# Shaping a nanobody to a charged strand and helix

A surface that mixes lysines and glutamates with hydrophobic side chains poses a chemical problem: a binder must cover the nonpolar parts without stripping water from charges it cannot compensate. The site considered here, on a dinitrogenase iron-molybdenum cofactor biosynthesis domain-containing protein, spread such a mixture over a strand and a helix. All structures and binding changes below were computed by a model that assessed predicted interfaces, and none was measured.

Target sequence: MKRIALSTFNNRISSRLDSADEIQILTLKDKLVKKTETIRIIPSSPLDKIQQILELNPDVLICGGLTQLCDSKLKNSKINVIPWVKGNTEEVLKEFIEGRLSETELTSEKIN

Starting nanobody: QVQLVESGGGSVQPGGSLRLSCVVSGYTSPIIQMGWFRQVPGKGLEWVSGIFISSGVTYYADSVKGRFTISQDNAKNTVYLQMNSLKPEDTAMYYCAALLPNPYTDDYLDYWGKGTQVTVSS

The predicted pose of the binder on its target:
């Protein structure tokens, strides 16, 4: 089983991680979503929000934009972070399951 | 008592097409997602395709992308798997699965059909 955290707003990936109020944690087994949890992030500083996410201990974090400071804090963890993602939760999950969400592909789009 | 019934399996030559159907009955909660899996004798279960029922978002394994299409009817109790450009490697027992809410927990309950055989022979 794999736990996928999405930083969300109204069933879309939140445009910025440090302003996100909600994390959806999806438990995947055999490409099926076996469980969905919705967790409210306590209003706080950006780094405190990142710490709350770290304590949820997901295998993967899919999020929107993030600052260099937040990125650095996340890189010191075991979490596989896929940043700069846009779209509805289920469409993003489709791309993840099909293996099209990677740092290499997202970096290429950012260059354009 | 949730039941899934697959149909549409059979034998076809390479390059041929088949359309599988899966009908879900006996549910009281909305179906969350459905999917197709396959099993070759002596091997593990392989995921083929899935669909999120409410949104209609579909997704596919690399081995079938571009050849297979999952879809749903308007009542959202039947999904189809259109299989085009069939290869001998597609020979397997095909199973339908559906995920529905568990009324007592946050987990989803998965239900499985008994399968339909697809054979692609040259």
């Amino acid at each position: 089983m794999k736990r996928i955290a999405l930083s969300t707003f109204n069933n879309r990936i939140s445009s910025r991680l440090d302003s996100a109020d909600e994390i959806q944690i999806l438990t995947l087994k055999d490409k099926l979503v076996k469980k969905t949890e919705t967790i409210r992030i306590i209003p706080s500083s950006p780094l405190d929000k990142i710490q709350q996410i770290l304590e949820l201990n997901p295998d993967v974090l899919i999020c929107g934009g993030l600052t260099q400071l937040c990125d650095s804090k996340l890189k010191n963890s075991k979490i596989n972070v896929i940043p700069w993602v846009k779209g509805n939760t289920e469409e993003v999950l489709k791309e993840f399951i099909e293996g099209r969400l990677s740092e290499t592909e997202l970096t290429s789009e950012k260059i354009n | 008592q949730v039941q899934l019934v697959e149909s549409g399996g059979g034998s076809v030559q390479p390059g041929g097409s088949l359309r599988l159907s899966c009908v879900v009955s006996g549910y009281t909660s909305p179906i969350i997602q459905m999917g197709w899996f396959r099993q070759v004798p002596g091997k593990g279960l392989e995921w083929v395709s899935g669909i999120f029922i409410s949104s209609g978002v579909t997704y596919y394994a690399d081995s079938v992308k571009g050849r297979f299409t999952i879809s749903q009817d308007n009542a959202k109790n039947t999904v189809y798997l259109q299989m085009n450009s069939l290869k001998p490697e597609d020979t397997a027992m095909y199973y339908c699965a559906a995920l529905l809410p568990n009324p007592y927990t946050d987990d989803y309950l998965d239900y499985w059909g008994k399968g339909t055989q697809v054979t692609v022979s040259s």

Numbering is sequential along each chain and follows no antibody scheme. Substitutions were always in the nanobody, and each round was built on and compared with the incumbent, the best design up to then.

At the start, the nanobody's CDR3 lay along the target strand around Lys34, while Gln33 of CDR1 and framework Phe37 met target Leu32. CDR2 faced the target helix from Glu90 to Glu98.

## Round 1: T58D

T58D was predicted to be advantageous and entered the incumbent. The backbone at this CDR2 position already hydrogen-bonded to target Lys94. Aspartate kept that bond and added a salt bridge to the same lysine, the likely source of the gain.

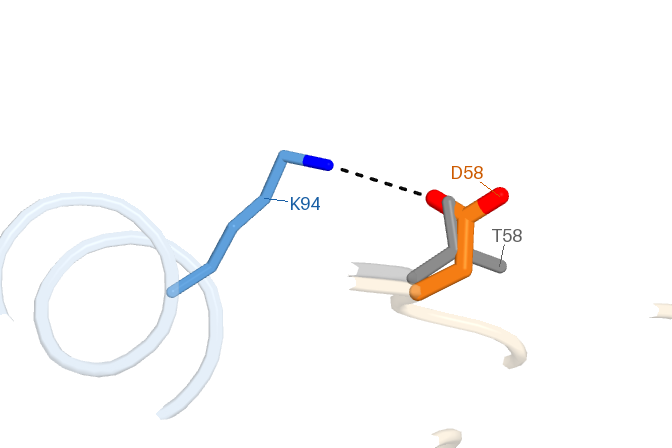
T58D beside target Lys94, with the old side chain gray, the new one orange and target residues blue. The close-ups each come from a single predicted structure, whose polar contacts are dashed; some don't hold up in repeat predictions, and the text doesn't count them.

## Round 2: Y108L

With Y108L, predicted binding was weaker, and tyrosine stayed. In CDR3, Tyr108 had rested against target Val33 and Lys34 and hydrogen-bonded to Thr36. Leucine preserved the backbone pairing with Lys34 but, being shorter and without a hydroxyl, lost the other two partners, which probably explained the cost.

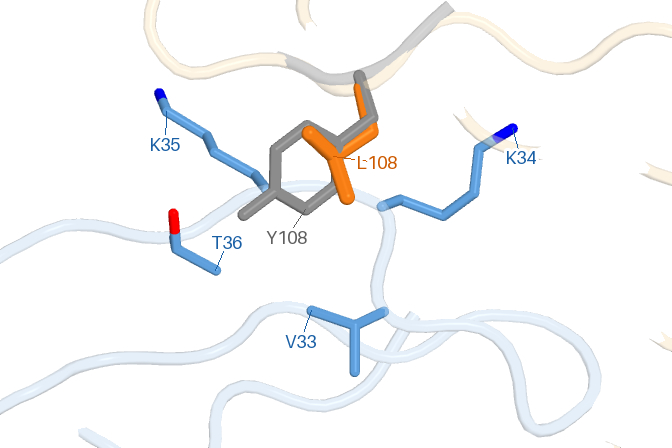
Y108L with target Val33, Lys34, Lys35 and Thr36.

## Round 3: S29T + D58T + Y108L

S29T + D58T + Y108L was predicted to be severely damaging and was discarded. Thr58 gave up the salt bridge to target Lys94, and Leu108 again lacked the bond to target Thr36. Position 29 in CDR1 made no lasting contact either way. The result was consistent with the costs at 58 and 108 accumulating.

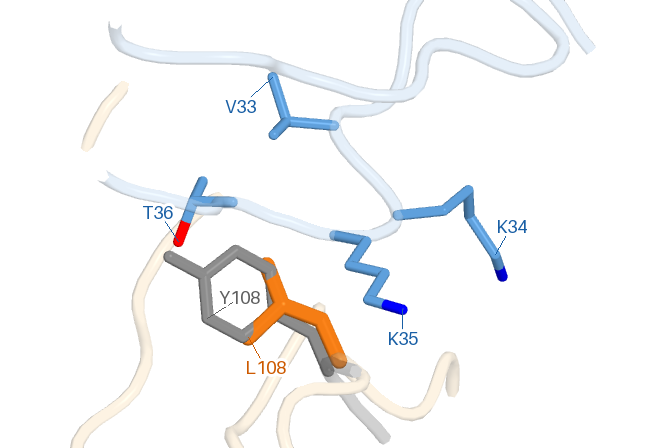
Y108L near the target strand from Val33 to Thr36.

## Round 4: S55N

S55N made predicted binding much weaker, so serine remained. Ser55 in CDR2 had hydrogen-bonded to target Glu90; asparagine did so too, while also pressing against it. These contacts did not explain so large a penalty.

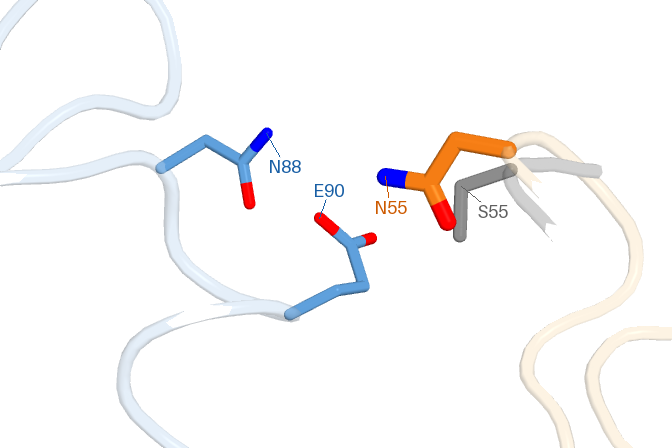
S55N with target Asn88 and Glu90.

## Round 5: I32V + V57T + D106N + Y108L

I32V + V57T + D106N + Y108L was set aside as strongly damaging in the prediction. In CDR2, Val57 had lain against target Glu90, Glu91 and Lys94, whereas the more polar threonine kept only Lys94. Leu108 lost the bond to target Thr36, and CDR1 position 32 stayed out of steady contact. Asn106 in CDR3 removed a like-charge approach to target Glu37, but any relief was evidently outweighed.

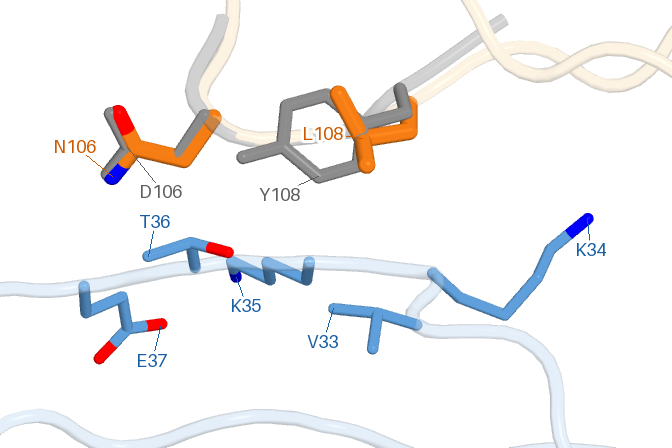
Y108L and D106N along target residues Val33 to Glu37.

## Round 6: L99V + Y108L + D110E

For L99V + Y108L + D110E, predicted binding was stronger, and all three CDR3 substitutions joined the incumbent. Val99 kept contact with target Leu32 but withdrew from Lys34. The longer Glu110 retained the salt bridge to Lys34 and now reached Leu32, while Leu108 lay against target Val33 and Lys34.

Y108L had been costly alone, so its new neighbours apparently offset that cost or changed what suited the position. Their separate contributions were unresolved.

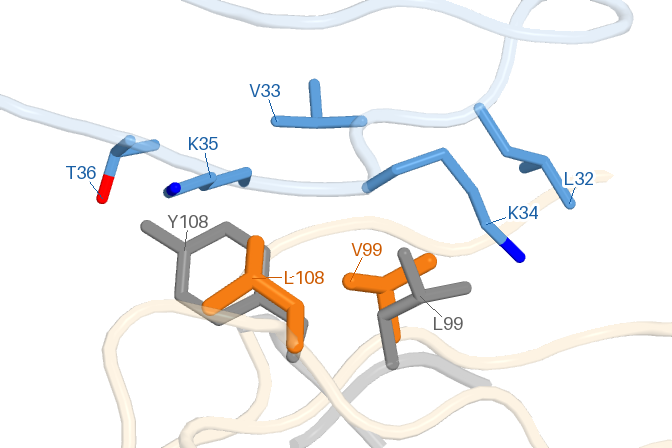
Y108L and L99V beside target residues Leu32 to Thr36.

## Round 7: D58H + Y59G + L108I

D58H + Y59G + L108I was predicted to be damaging and was not kept. His58 lost both the salt bridge and the backbone bond to target Lys94. Glycine removed the CDR2 ring that had covered target Lys94, Ile97 and Glu98, leaving only glancing contact. Ile108 reached target Lys35 but no longer paired with the Lys34 backbone. Any of these losses could have contributed.

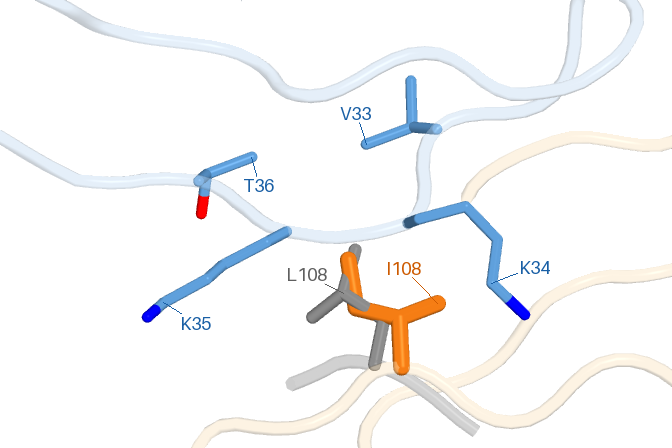
L108I with target Val33, Lys34, Lys35 and Thr36.

## Round 8: F52L + S54D + V57I + E110D

F52L + S54D + V57I + E110D weakened predicted binding, leaving the incumbent unchanged. In CDR2, Leu52 kept contact with target Glu90 but lost Leu93, Ile57 met the same partners as valine, and Asp54 found no steady partner. Asp110 still bridged to target Lys34 but fell short of Leu32. Reduced cover of the two target leucines was a plausible cause.

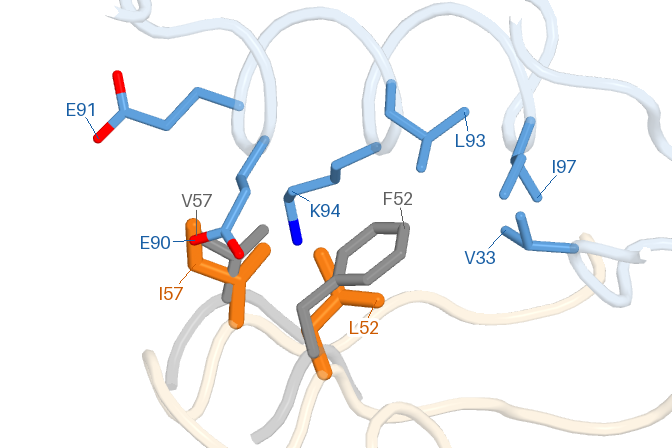
V57I and F52L with target Val33, Glu90, Glu91, Leu93, Lys94 and Ile97.

## Round 9: S29T + Y59F + P101A + D106S

S29T + Y59F + P101A + D106S was predicted to be advantageous, and the set was carried forward. Phe59 covered target Lys94, Ile97 and Glu98 as tyrosine had, whose earlier hydrogen bond to target Lys31 was already absent. Ser106 stayed against target Lys35 and gained a backbone hydrogen bond with Thr36, extending the pairing along the strand. That may have helped, although indirect effects of Thr29 or CDR3 Ala101, neither in steady contact, could not be excluded.

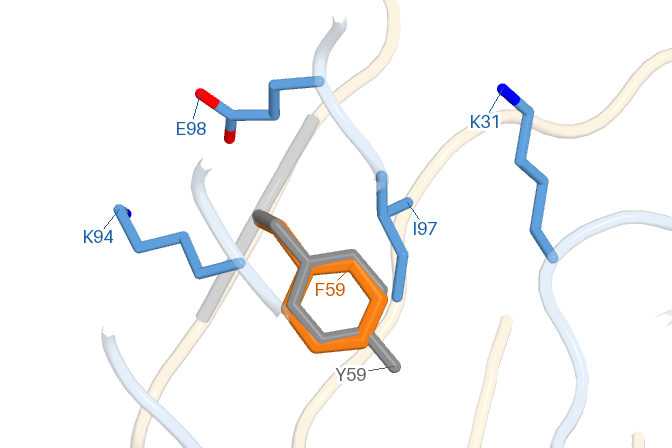
Y59F with target Lys31, Lys94, Ile97 and Glu98.

## Round 10: F52E + V57T + L108Y

Under F52E + V57T + L108Y, predicted binding was far weaker, and the incumbent stood. Glu52 lost contact with target Glu90 and Leu93; a carboxylate presumably suited neither an acidic nor a hydrophobic neighbour. Thr57 again kept only target Lys94, and Ser55 lost its bond to Glu90. Tyr108 regained the hydrogen bond to target Thr36 without rescuing the design.

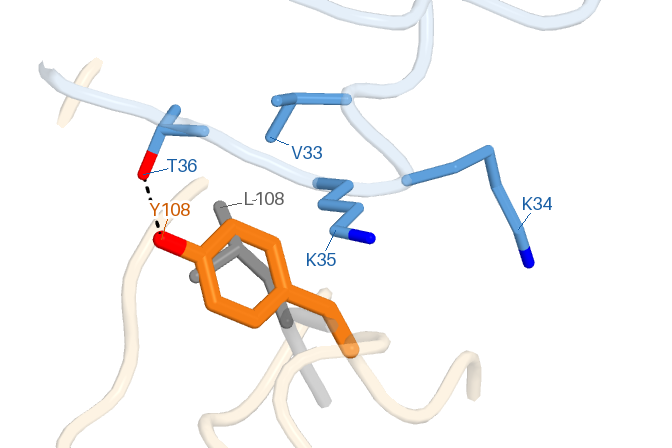
L108Y beside target residues Val33 to Thr36.

## Round 11: F52I + D58E + S106G

F52I + D58E + S106G was predicted to be very damaging and was dropped. Ile52 made no steady contact, which suggested that hydrophobicity without the right shape was insufficient. Glu58 kept the backbone bond to target Lys94 but formed no salt bridge, despite sharing aspartate's charge. The flexible Gly106 let go of target Lys35 and Thr36.

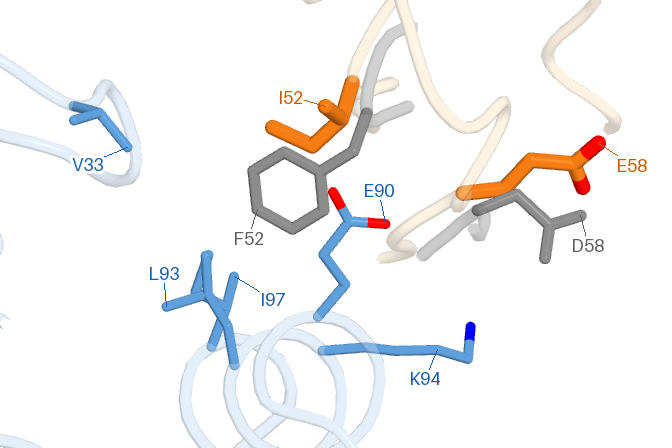
D58E and F52I with target Val33, Glu90, Leu93, Lys94 and Ile97.

## Round 12: Q33E + F52Y + S106N + E110Y

Q33E + F52Y + S106N + E110Y gave much weaker predicted binding and was rejected. The nanobody was modelled in a different pose. Gln33 had hydrogen-bonded to the backbone of target Lys31 and Val33, whereas Glu33 met target Thr67, Gln68 and Leu69. Tyr52, Asn106 and Tyr110 bonded to target Asp18, Arg16 and Gln68, respectively. With the whole interface moved, no single substitution could be blamed.

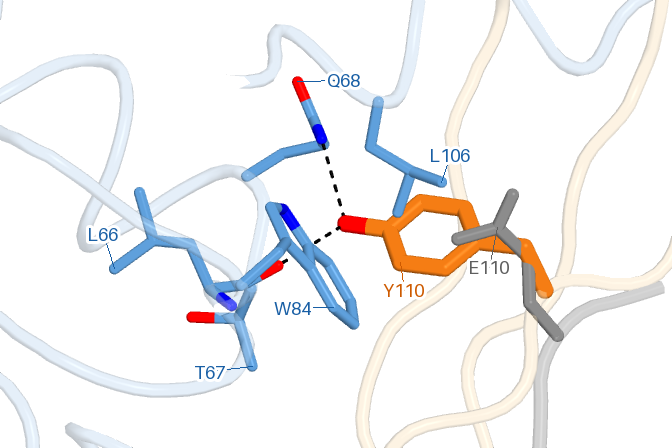
E110Y with target Leu66, Thr67, Gln68, Trp84 and Leu106, the old binder laid onto the new pose.

## Round 13: E110Q

E110Q was predicted to be tolerated, with essentially no change, and the incumbent kept glutamate. Glutamine lost the salt bridge to target Lys34 but still lay against Leu32. The charge pair therefore seemed to contribute little, perhaps because water competed well for both charges.

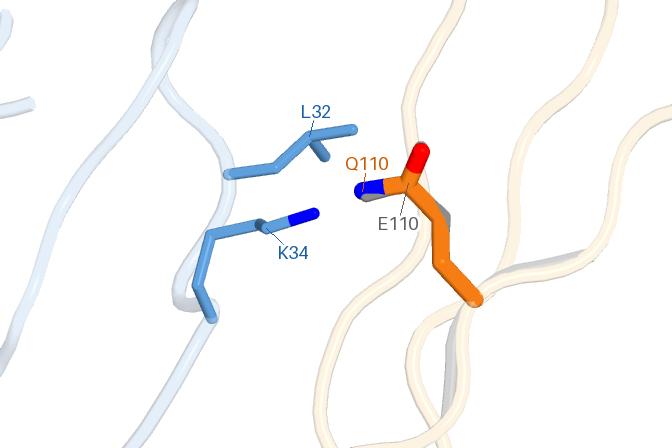
E110Q with target Leu32 and Lys34.

## Round 14: F52L + F59E + S106D

With F52L + F59E + S106D, predicted binding fell sharply, and none was adopted. Leu52 and Asp106 retained their predecessors' partners, but Glu59 lost contact with target Glu98, and Val57 with target Glu90. Placing a carboxylate near hydrophobic Ile97 and acidic Glu98 on the target was plausibly costly, though it was not tested alone.

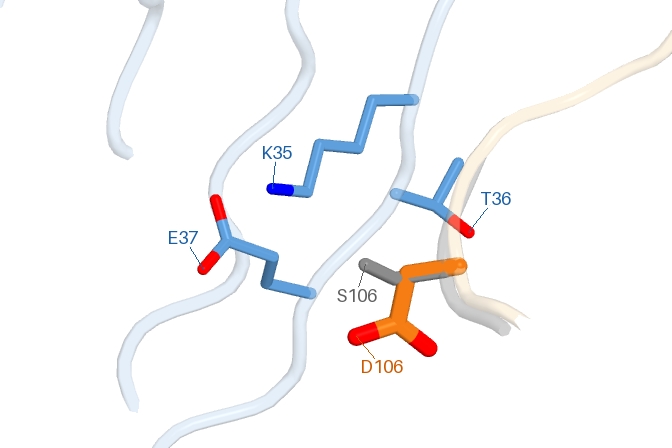
S106D with target Lys35, Thr36 and Glu37.

## Round 15: F52L + S55P + D58A + F59I

F52L + S55P + D58A + F59I was predicted to be damaging, so the incumbent remained. Proline touched target Glu90 but could not donate serine's hydrogen bond, and alanine removed the salt bridge to target Lys94. Leu52 and Ile59 met the same residues as the rings they replaced, leaving the polar losses as the most visible explanation.

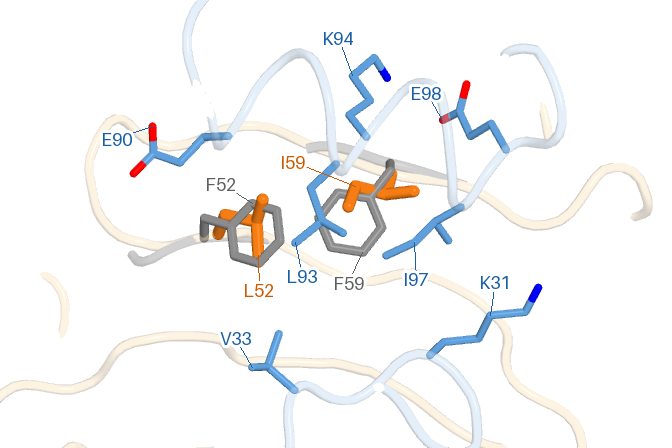
F59I and F52L with target Lys31, Val33, Glu90, Leu93, Lys94, Ile97 and Glu98.

## Round 16: F52L + F59Y + D107S + L108D

The prediction for F52L + F59Y + D107S + L108D was one of severe damage, and the set was discarded. No reliable pose emerged, so new contacts could not be assigned. In CDR3, Asp107 had only grazed the target, but Leu108 had lain against target Val33 and Lys34. A charge at that nonpolar contact may have added to any disturbance from the CDR2 changes.

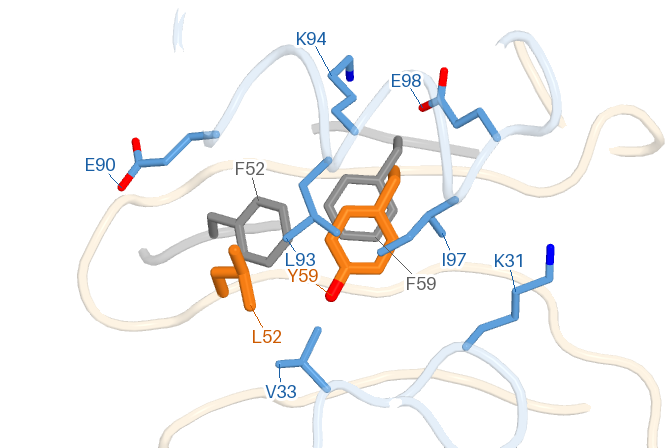
F59Y and F52L with target Lys31, Val33, Glu90, Leu93, Lys94, Ile97 and Glu98.

## Round 17: S55F + F59Y + S106G

S55F + F59Y + S106G left predicted binding weaker and was not retained. Phe55 lay against target Asn88 and Glu90, bonding to the latter through its backbone, and Tyr59 kept phenylalanine's partners. Gly106 again released target Lys35 and Thr36, while Leu108 lost its backbone pairing with target Lys34. A loosened CDR3 was a reasonable inference.

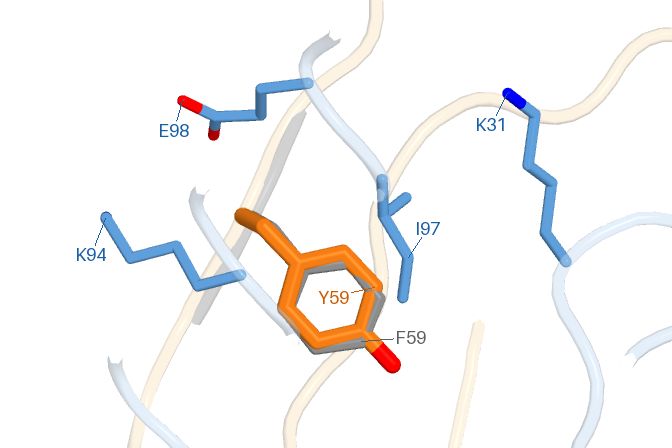
F59Y with target Lys31, Lys94, Ile97 and Glu98.

## What the predictions favored

The best design came from round 9 and carried S29T + T58D + Y59F + L99V + P101A + D106S + Y108L + D110E. Its predicted binding was much stronger than the starting nanobody's, and its interface was modelled with confidence.

Final nanobody: QVQLVESGGGSVQPGGSLRLSCVVSGYTTPIIQMGWFRQVPGKGLEWVSGIFISSGVDFYADSVKGRFTISQDNAKNTVYLQMNSLKPEDTAMYYCAAVLANPYTSDLLEYWGKGTQVTVSS

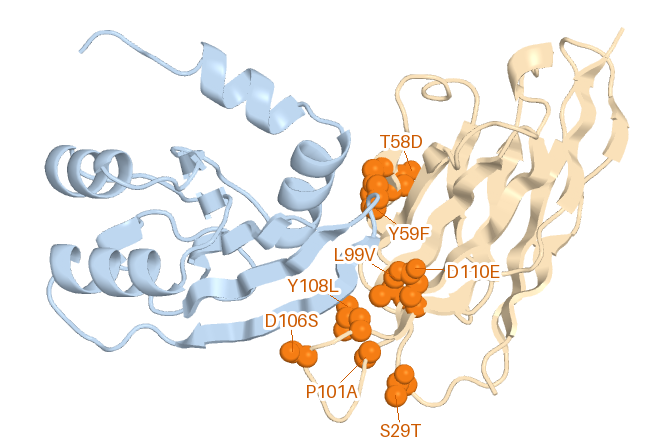
The final complex, with the target pale blue, the nanobody pale orange and side chains that differ from the start as orange spheres.

Along the target helix, the predictions favored a short acid at nanobody position 58 for Lys94 and a small hydroxyl at 55 for Glu90; single substitutions supported both. Around them, the nanobody's Phe52 covered Leu93, Val57 lay against Glu90, Glu91 and Lys94, and an aromatic ring at 59 covered Ile97. Framework Trp47 also met Ile97, while Tyr60 and Lys65 bonded to Glu98, although these were never varied.

Along the target strand, the predictions favored backbone pairing from nanobody positions 106 and 108 to Thr36 and Lys34, with serine at 106 and a large, uncharged side chain at 108 whose best identity appeared to depend on its neighbours. Target Leu32 was enclosed by the nanobody's Gln33, Phe37, Val99 and Glu110, and at 110 glutamine served about as well as glutamate.

The predictions disfavored asparagine at nanobody position 55. On the less certain evidence of combined substitutions, they also argued against replacing Phe52 or Asp58, threonine at 57, glycine at 59 or 106, and acidic side chains at the hydrophobic contacts made by 52, 59 and 108.